# Nanobody mutations against a putative ATP synthase subunit epsilon

The target was a putative ATP synthase subunit epsilon from Fokinia.

Target sequence: MRIYISSPHGKIAECTASKVSFASLNGAMEIMDNHENFIAPLVNTNLTVARTDTSDVIAFDVTSGAIKMDNGECLILLELYKTSDSNY

Starting nanobody, numbered sequentially along the chain: QVQLQESGGGLVQPGGSLRLSCIASGRTDSNLNMGWFRQVPGKERTFVSGIILKTGIPYYVNSVKGRFTISRDRAKNTVYLQMNSLKPEDTAVYYCAAGDDIFEPKYWGQGTQVTVSS

Predicted structure:
């Protein structure tokens, strides 16, 4: 599945992955290619991405964000609620 | 045209610590992603850690999480990699990298050798 990682300030990364894992409000979740469409918040969770273009597993410590599965594409938005680190 | 300059490599015993630094200079985009890759002789460069300079969001390859800490100083356009609990398998040339997509970097530093040996 195609993974798009971004923040309110722009793109972070793009890769292909076999699995994304995180703790939802209702428990641990694993998202794979055949997972149905959904959207969920990411709140104080460790999110991991098992890349397929390498053997790497990438870990994010997410304070606030969102994850969306949309027809085989997975969008991860980081720092949706963090405003204190901006120089605006 | 971004230029990257690493420092902080060296020889250390297993269980030891090193702190790498990378200074970015030249024309930088407002959303520059920076990070570290490493290369063992005869193998391709592999991702280690990245950070978004603007927000400070860190991320890691799972094998170094909990041992390595990436941080940044936005005023100095500098990224740091604190490497603790070093193991012999961490021995590599460490490269600072930058780009719009950290997994496809556009800019590379010269590399700094890290050697973990008793």
């Amino acid at each position: 599945m195609r993974i798009y990682i971004s923040s309110p300030h722009g793109k972070i990364a793009e890769c292909t992955a076999s699995k994304v894992s995180f703790a939802s409000l209702n428990g641990a979740m694993e998202i794979m290619d055949n997972h149905e469409n959904f959207i969920a918040p990411l709140v104080n969770t460790n999110l991991t991405v098992a890349r397929t273009d390498t053997s790497d597993v990438i870990a994010f410590d997410v304070t606030s964000g969102a994850i969306k599965m949309d027809n085989g594409e997975c969008l991860i938005l980081l720092e949706l609620y963090k405003t204190s680190d901006s120089n605006y | 045209q971004v230029q990257l300059q690493e420092s902080g490599g060296g020889l250390v015993q297993p269980g030891g610590s090193l702190r790498l630094s990378c200074i970015a200079s030249g024309r930088t985009d407002s959303n520059l992603n920076m990070g570290w890759f490493r290369q063992v002789p005869g193998k391709e460069r592999t991702f280690v850690s990245g950070i978004i300079l603007k927000t400070g969001i860190p991320y890691y390859v799972n094998s170094v999480k909990g041992r390595f800490t990436i941080s940044r100083d936005r005023a100095k356009n500098t990224v740091y990699l604190q490497m603790n609990s070093l193991k012999p398998e961490d021995t590599a040339v460490y490269y600072c990298a930058a780009g719009d997509d950290i997994f496809e970097p556009k800019y590379w530093g010269q590399g700094t050798q890290v050697t973990v040996s008793s």

All structures and outcomes here came from computer prediction, and none was measured in an assay.

## Trial 1: N31D+I52P

The binder's Asn31, in CDR1, hydrogen-bonded to the backbone of target His9, while Ile52, in CDR2, packed against target Ile12. Predicted binding with N31D+I52P improved greatly, and this design became the baseline.

Asp31 had no stable partner, and Pro52 still touched Ile12. The binder shifted, adding contacts with target Gly10, Ser84 and Tyr88. Proline restricts the backbone and may have favored this placement, but the two mutations were not separated.

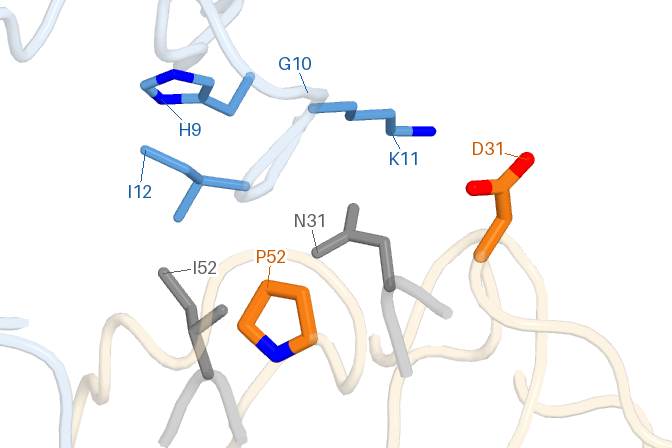
I52P and N31D near target His9, Lys11 and Ile12, with old side chains gray, new ones orange and target residues blue. In every panel, a dashed line is a polar contact in that particular model; only those that persist from model to model count as bonds in the text.

## Trial 2: P52L+T55S+F103L

Pro52 touched target Ile12, Thr55 touched Gly10, and Phe103, in CDR3, lay against Cys15, Arg51 and Ile58. Once P52L+T55S+F103L was in the sequence, predicted affinity was far lower, so the baseline stayed.

Leu52 and Ser55 both turned to target His9. Leu103 kept the ring's partners and added Ala13, but binder Ile57 and Tyr59 lost hydrophobic contacts. Looser CDR2 packing may have contributed.

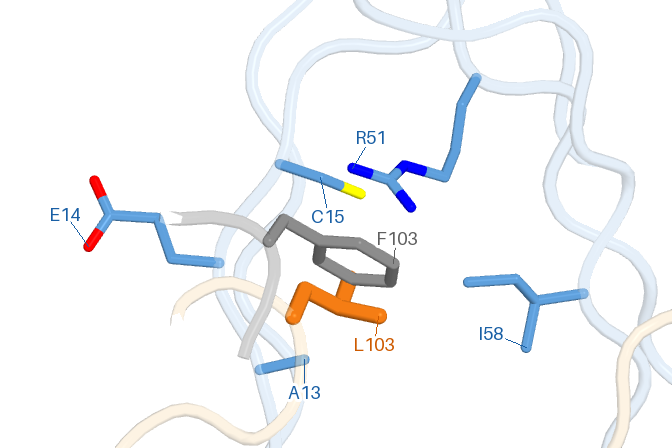
F103L beside target Ala13, Cys15, Arg51 and Ile58.

## Trial 3: D31N+T55S

Asp31 had no lasting contact, and Thr55 rested on target Gly10. When D31N+T55S went into the binder, predicted affinity roughly held, and the baseline was retained.

Asn31 touched Gly10 and hydrogen-bonded to the backbone of target Lys11, while Ser55 only grazed the surface. The binder shifted and gave up contacts with target Ser84 and Tyr88, so gains and losses perhaps cancelled.

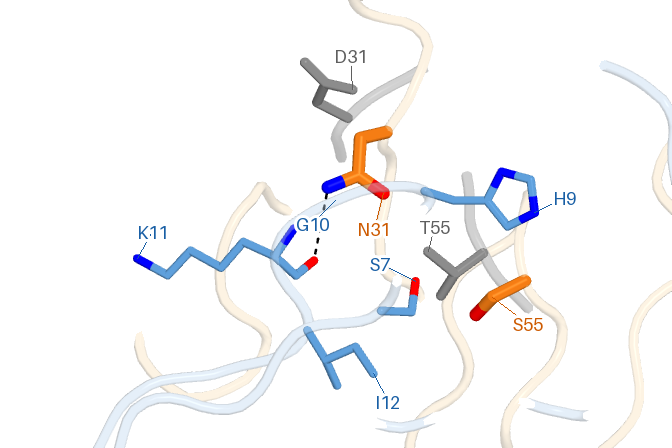
T55S and D31N near target Ser7, His9, Gly10 and Lys11.

## Trial 4: I57F+F103Y

Ile57, in CDR2, packed against target Ile12, Leu78 and Tyr81, and Phe103 against Cys15, Arg51 and Ile58. The prediction was that I57F+F103Y weakened binding severely, and neither was kept.

The variant could not be placed reliably, leaving no contacts to interpret. A bulky ring at 57 or a hydroxyl at 103 might have fitted poorly.

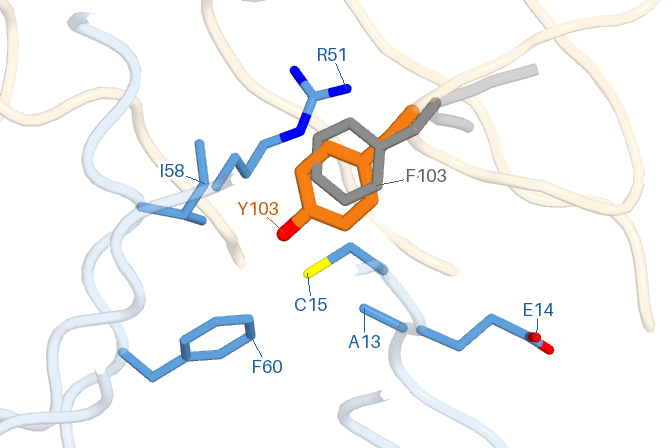
F103Y laid onto the earlier design's pose, beside target Cys15, Arg51 and Ile58.

## Trial 5: G56A+Y59E+F103V

In CDR2, Gly56 made a backbone hydrogen bond with target Ser84, and Tyr59 covered Ile12, Ala13, Ile58 and Phe60. Phe103 sat on Cys15, Arg51 and Ile58. Under G56A+Y59E+F103V, computed affinity moved downward, and the baseline stood.

The binder docked differently. Ala56 had no steady partner, Glu59 met target Leu80, and Val103 moved onto Ile5, Ile12, Ala13 and Phe60. A carboxylate is costly to bury among nonpolar groups, which may explain why Glu59 left that patch.

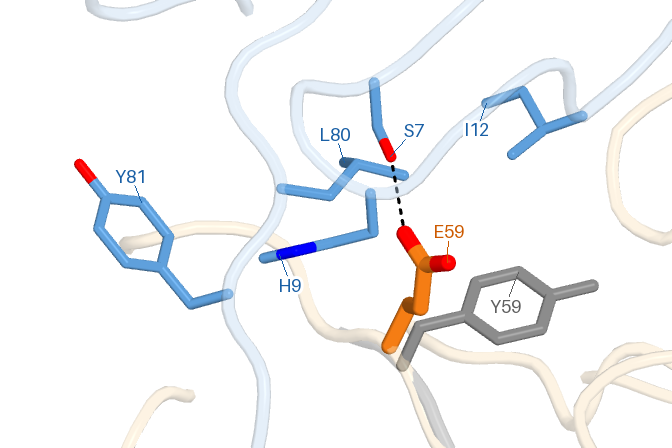
Y59E near target Ile12, Leu80 and Tyr81, with the old binder laid onto the new pose.

## Trial 6: P52F+K54R

Pro52 contacted target Ile12, while Lys54 just brushed His9. P52F+K54R rendered the binder less potent at binding in the prediction, and was set aside.

Phe52 spread over target Ile5, Ile12, Ala13 and Phe60, and Arg54 remained peripheral. Binder Ile57 lost Ile12 and Tyr59 lost Ala13, suggesting that the new ring competed with its neighbors for the same surface.

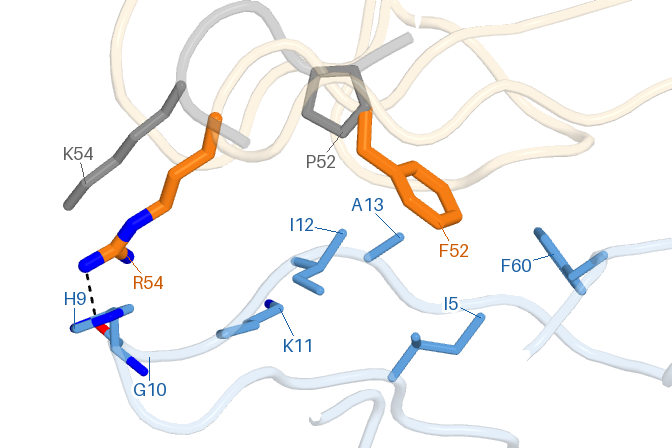
P52F and K54R near target Ile5, His9, Ile12 and Phe60.

## Trial 7: P52I+T55D+I57M

Pro52 and Ile57 shared target Ile12, with Ile57 also reaching Leu78 and Tyr81, and Thr55 touched Gly10. Predicted binding with P52I+T55D+I57M worsened sharply, leaving the baseline in place.

Ile52 kept Ile12, Asp55 hydrogen-bonded to target Ser7, and Met57 lay on Leu78 and Leu80. Binder Asp101 even gained a salt bridge to target Lys11. Some packing was lost elsewhere, but the contacts did not readily explain so large a drop.

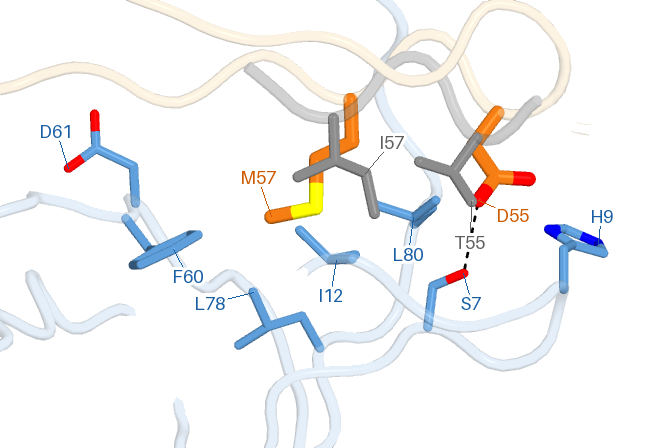
T55D and I57M near target Ser7, His9, Leu78 and Leu80.

## Trial 8: G56K+I57V+Y59E

Gly56 bonded to the backbone of target Ser84, Ile57 touched Ile12, Leu78 and Tyr81, and Tyr59 covered Ile12, Ala13, Ile58 and Phe60. Once G56K+I57V+Y59E was present, modelled affinity was lower, and the baseline was unchanged.

In a different docking arrangement, Lys56 found no stable contact, while Val57 and Glu59 both met target Lys82. As in trial 5, glutamate had left the hydrophobic patch, although both trials also replaced Gly56.

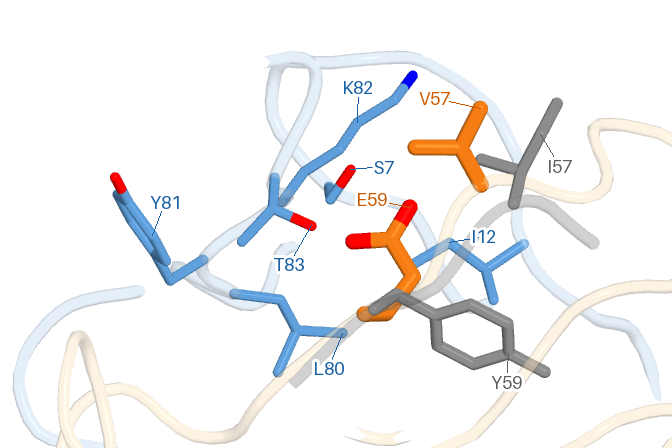
Y59E and I57V near target Ile12, Tyr81 and Lys82, with the old binder laid onto the new pose.

## Trial 9: I57N+F103L

Ile57 lay against target Ile12, Leu78 and Tyr81, and Phe103 against Cys15, Arg51 and Ile58. When I57N+F103L was introduced, predicted affinity fell, so the pair was dropped.

The binder shifted, Asn57 touched only target Glu79, and Leu103 gained Ala13 but lost Ile58. Both positions gave up large nonpolar partners, a plausible cost of making one side chain polar and the other smaller.

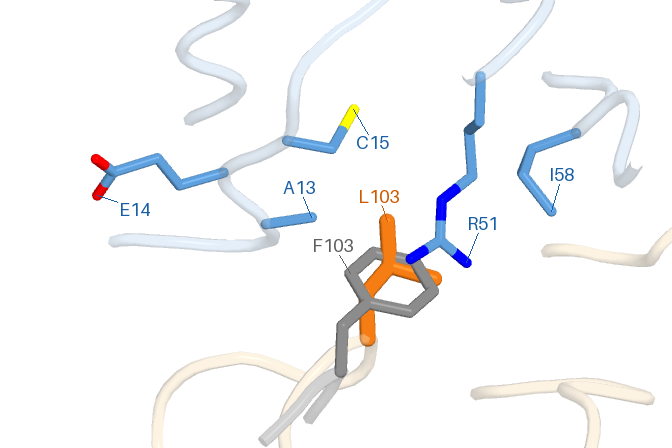
F103L with target Ala13, Cys15, Arg51 and Ile58.

## Trial 10: P52L+T55N+Y59E

Pro52 touched target Ile12, Thr55 touched Gly10, and Tyr59 spanned Ile12, Ala13, Ile58 and Phe60. The expectation from modelling was that P52L+T55N+Y59E greatly weakened binding, and the baseline remained.

No dependable pose emerged. Leu52 and Glu59 had each appeared in poorer designs already, but neither could be blamed individually.

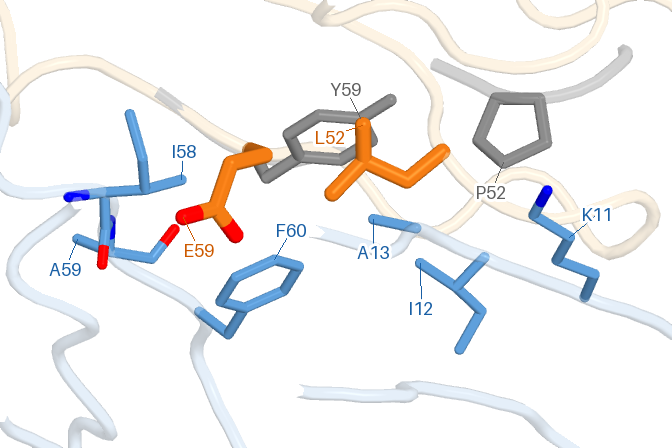
Y59E and P52L laid onto the earlier design's pose, near target Ile12, Ile58 and Phe60.

## Trial 11: P58N+Y59W+F103Y

Pro58 rested on target Ser84, Tyr59 on Ile12, Ala13, Ile58 and Phe60, and Phe103 on Cys15, Arg51 and Ile58. Under P58N+Y59W+F103Y, predicted affinity moved far downward, and nothing was carried forward.

Asn58 only skimmed target Ala59 and Phe60. Trp59 and Tyr103 kept the old partners and added Ile5 and Ala13, respectively. However, the binder shifted, and its Asn33 traded a hydrogen bond with target Ile12 for one with Lys11. Larger rings may have touched more while fitting less well.

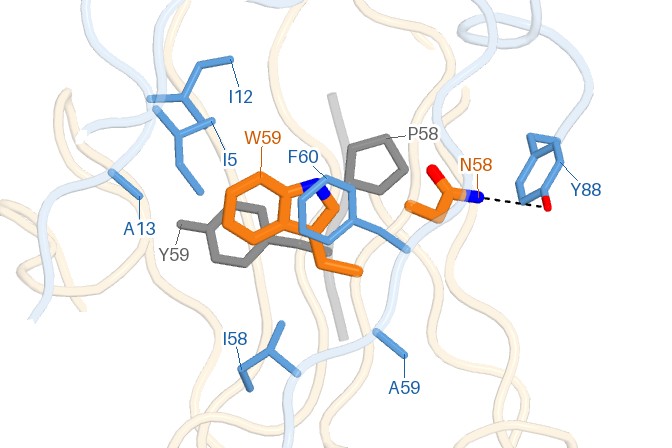
Y59W and P58N near target Ile5, Ile12, Ala59 and Phe60.

## Trial 12: D31M+P52E+T55S

Asp31 lacked a steady partner, Pro52 touched target Ile12, and Thr55 touched Gly10. D31M+P52E+T55S was predicted to render the binder more potent at binding, and it became the new baseline.

Met31 also lacked a partner, and Ser55 only brushed target His9. Glu52 kept Ile12, added His9 and hydrogen-bonded to Ser7. The binder shifted, regaining contacts with target Lys11. Glutamate may have suited this boundary by packing its stem against Ile12 while offering a polar tip to Ser7, though its contribution was not isolated.

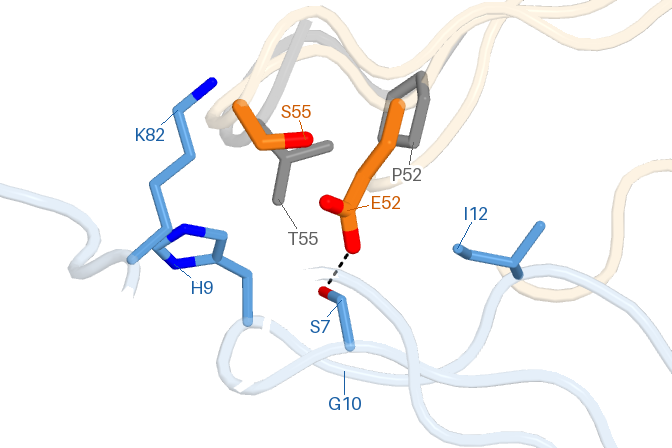
T55S and P52E near target Ser7, His9 and Ile12, with the old binder laid onto the new pose.

## Trial 13: L32Y+Y59D+F103M

Leu32, in CDR1, grazed target His9 and Lys11. Tyr59 now packed on Ile12 and Phe60, and Phe103 on Ala13, Cys15, Arg51 and Ile58. Predicted binding with L32Y+Y59D+F103M worsened greatly, so the trial 12 baseline stayed.

The complex could not be modelled with confidence. Removing both aromatic rings and putting an acid opposite a hydrophobic patch was a possible cause.

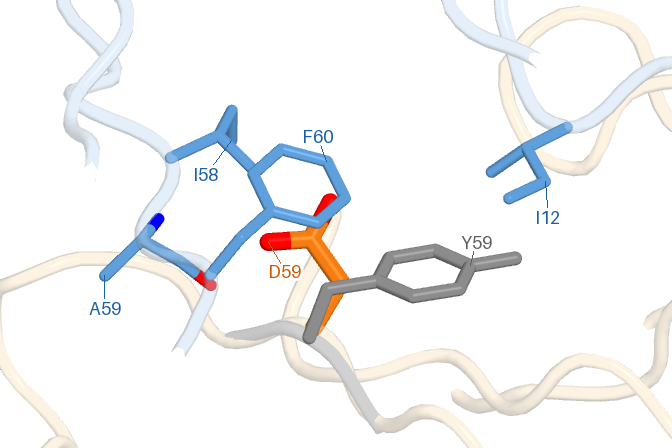
Y59D laid onto the earlier design's pose, near target Ile12, Ile58 and Phe60.

## Trial 14: L32P+Y59T+D101I

Leu32 lightly touched target His9 and Lys11, and Tyr59 covered Ile12 and Phe60. Asp101, in CDR3, packed on Ala13, formed a salt bridge with Lys11 and hydrogen-bonded to the backbone of Glu14, close to that residue's negative charge. Once L32P+Y59T+D101I was in place, predicted affinity was about unchanged, and the baseline was kept.

Pro32 had no steady contact, and Thr59 retained only Phe60. Ile101 packed along target Lys11 to Glu14, while binder Ile57 and Ile102 gained packing on Ile12. This packing, with relief of the charge repulsion, may have offset the lost ring and polar bonds.

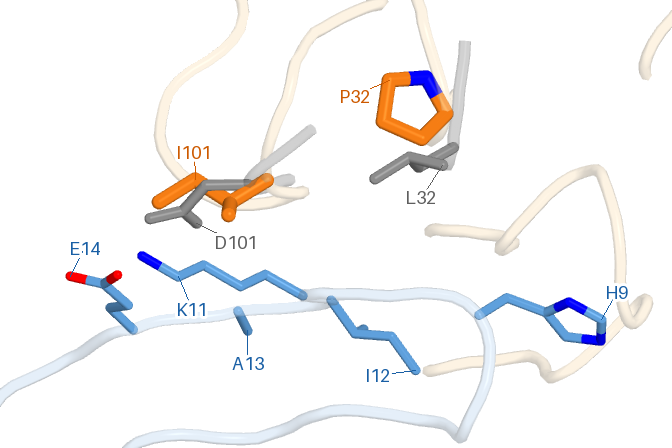
D101I and L32P near target His9, Lys11, Ala13 and Glu14.

## Trial 15: Y59F+D101L+F103Y

Tyr59 lay on target Ile12 and Phe60, Asp101 engaged Lys11, Ala13 and Glu14, and Phe103 touched Ala13, Cys15, Arg51 and Ile58. When Y59F+D101L+F103Y went in, computed affinity fell, and the baseline stood.

Phe59 added target Ile5 and Leu78, Leu101 touched only Ala13 and Glu14, and Tyr103 kept the same partners. The previous trial had tolerated losing the salt bridge, so suspicion fell partly on Tyr103, which accompanied a predicted decline every time it appeared.

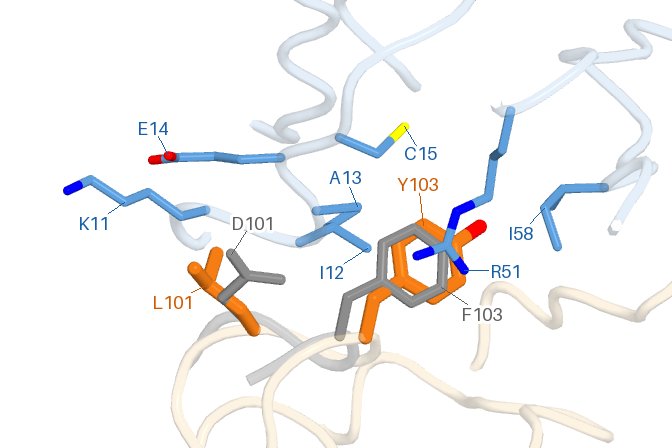
F103Y and D101L near target Lys11, Glu14, Cys15 and Arg51.

## Trial 16: E52A+Y59R

Glu52 hydrogen-bonded to target Ser7 and touched His9 and Ile12, while Tyr59 packed on Ile12 and Phe60. The prediction was that E52A+Y59R weakened binding, and it was not adopted.

Ala52 barely reached Ile12. Arg59 packed on target Ile12, Ile58 and Phe60 and hydrogen-bonded to the Ile12 backbone, while binder Ile102 lost its own bond there. Either that exchange or the loss of the Ser7 bond could have mattered.

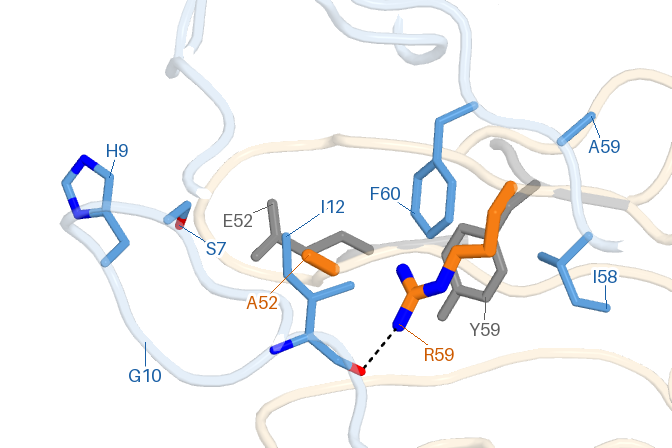
Y59R and E52A near target Ser7, Ile12, Ile58 and Phe60.

## What the predictions favored

The best design came from trial 12 and differed from the start by N31M+I52E+T55S. Its interface was modelled confidently, and its predicted binding was far better than the starting nanobody's.

Final sequence: QVQLQESGGGLVQPGGSLRLSCIASGRTDSMLNMGWFRQVPGKERTFVSGIELKSGIPYYVNSVKGRFTISRDRAKNTVYLQMNSLKPEDTAVYYCAAGDDIFEPKYWGQGTQVTVSS

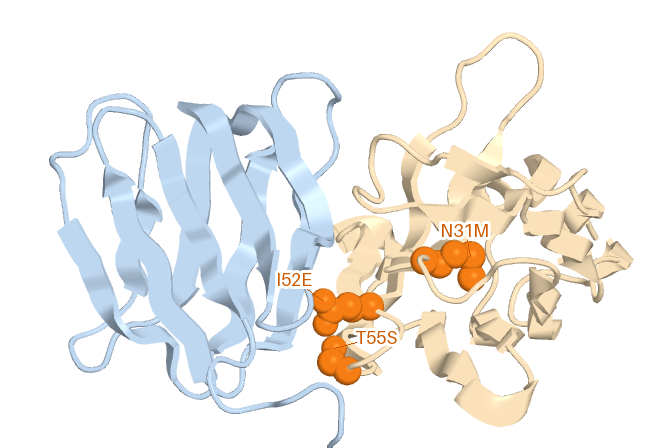
The whole final complex, with the target pale blue, the binder pale orange and side chains that differ from the start as orange spheres.

The predictions favored a binder that covered the hydrophobic surface of the target's strands and hydrogen-bonded to their backbone. Binder Asn33 and Ile102 bonded to target Lys11 and Ile12, while framework Tyr60 and Asn62 bonded to target Ala59 and Val57. Binder Phe47 packed on target Ile58, and binder Lys65 paired with target Asp61. None of these binder positions was varied.

Phenylalanine was favored at binder position 103, against target Ala13, Cys15, Arg51 and Ile58, and isoleucine at 57, beside target Leu78. Every design replacing either scored worse in the predictions, though always with other mutations present. Position 59 suited an uncharged side chain over target Phe60, with tyrosine retained and threonine tolerated in one combination. Position 52 did best in designs with glutamate reaching target Ser7, followed by proline. Position 101 accepted aspartate or, in one combination, isoleucine, and positions 31 and 55 appeared more permissive.

The changes to avoid, on these predictions, were charge at 59, bulky hydrophobic residues at 52, tyrosine at 103 and extra bulk across the hydrophobic patch, where additional contacts often came without better predicted binding.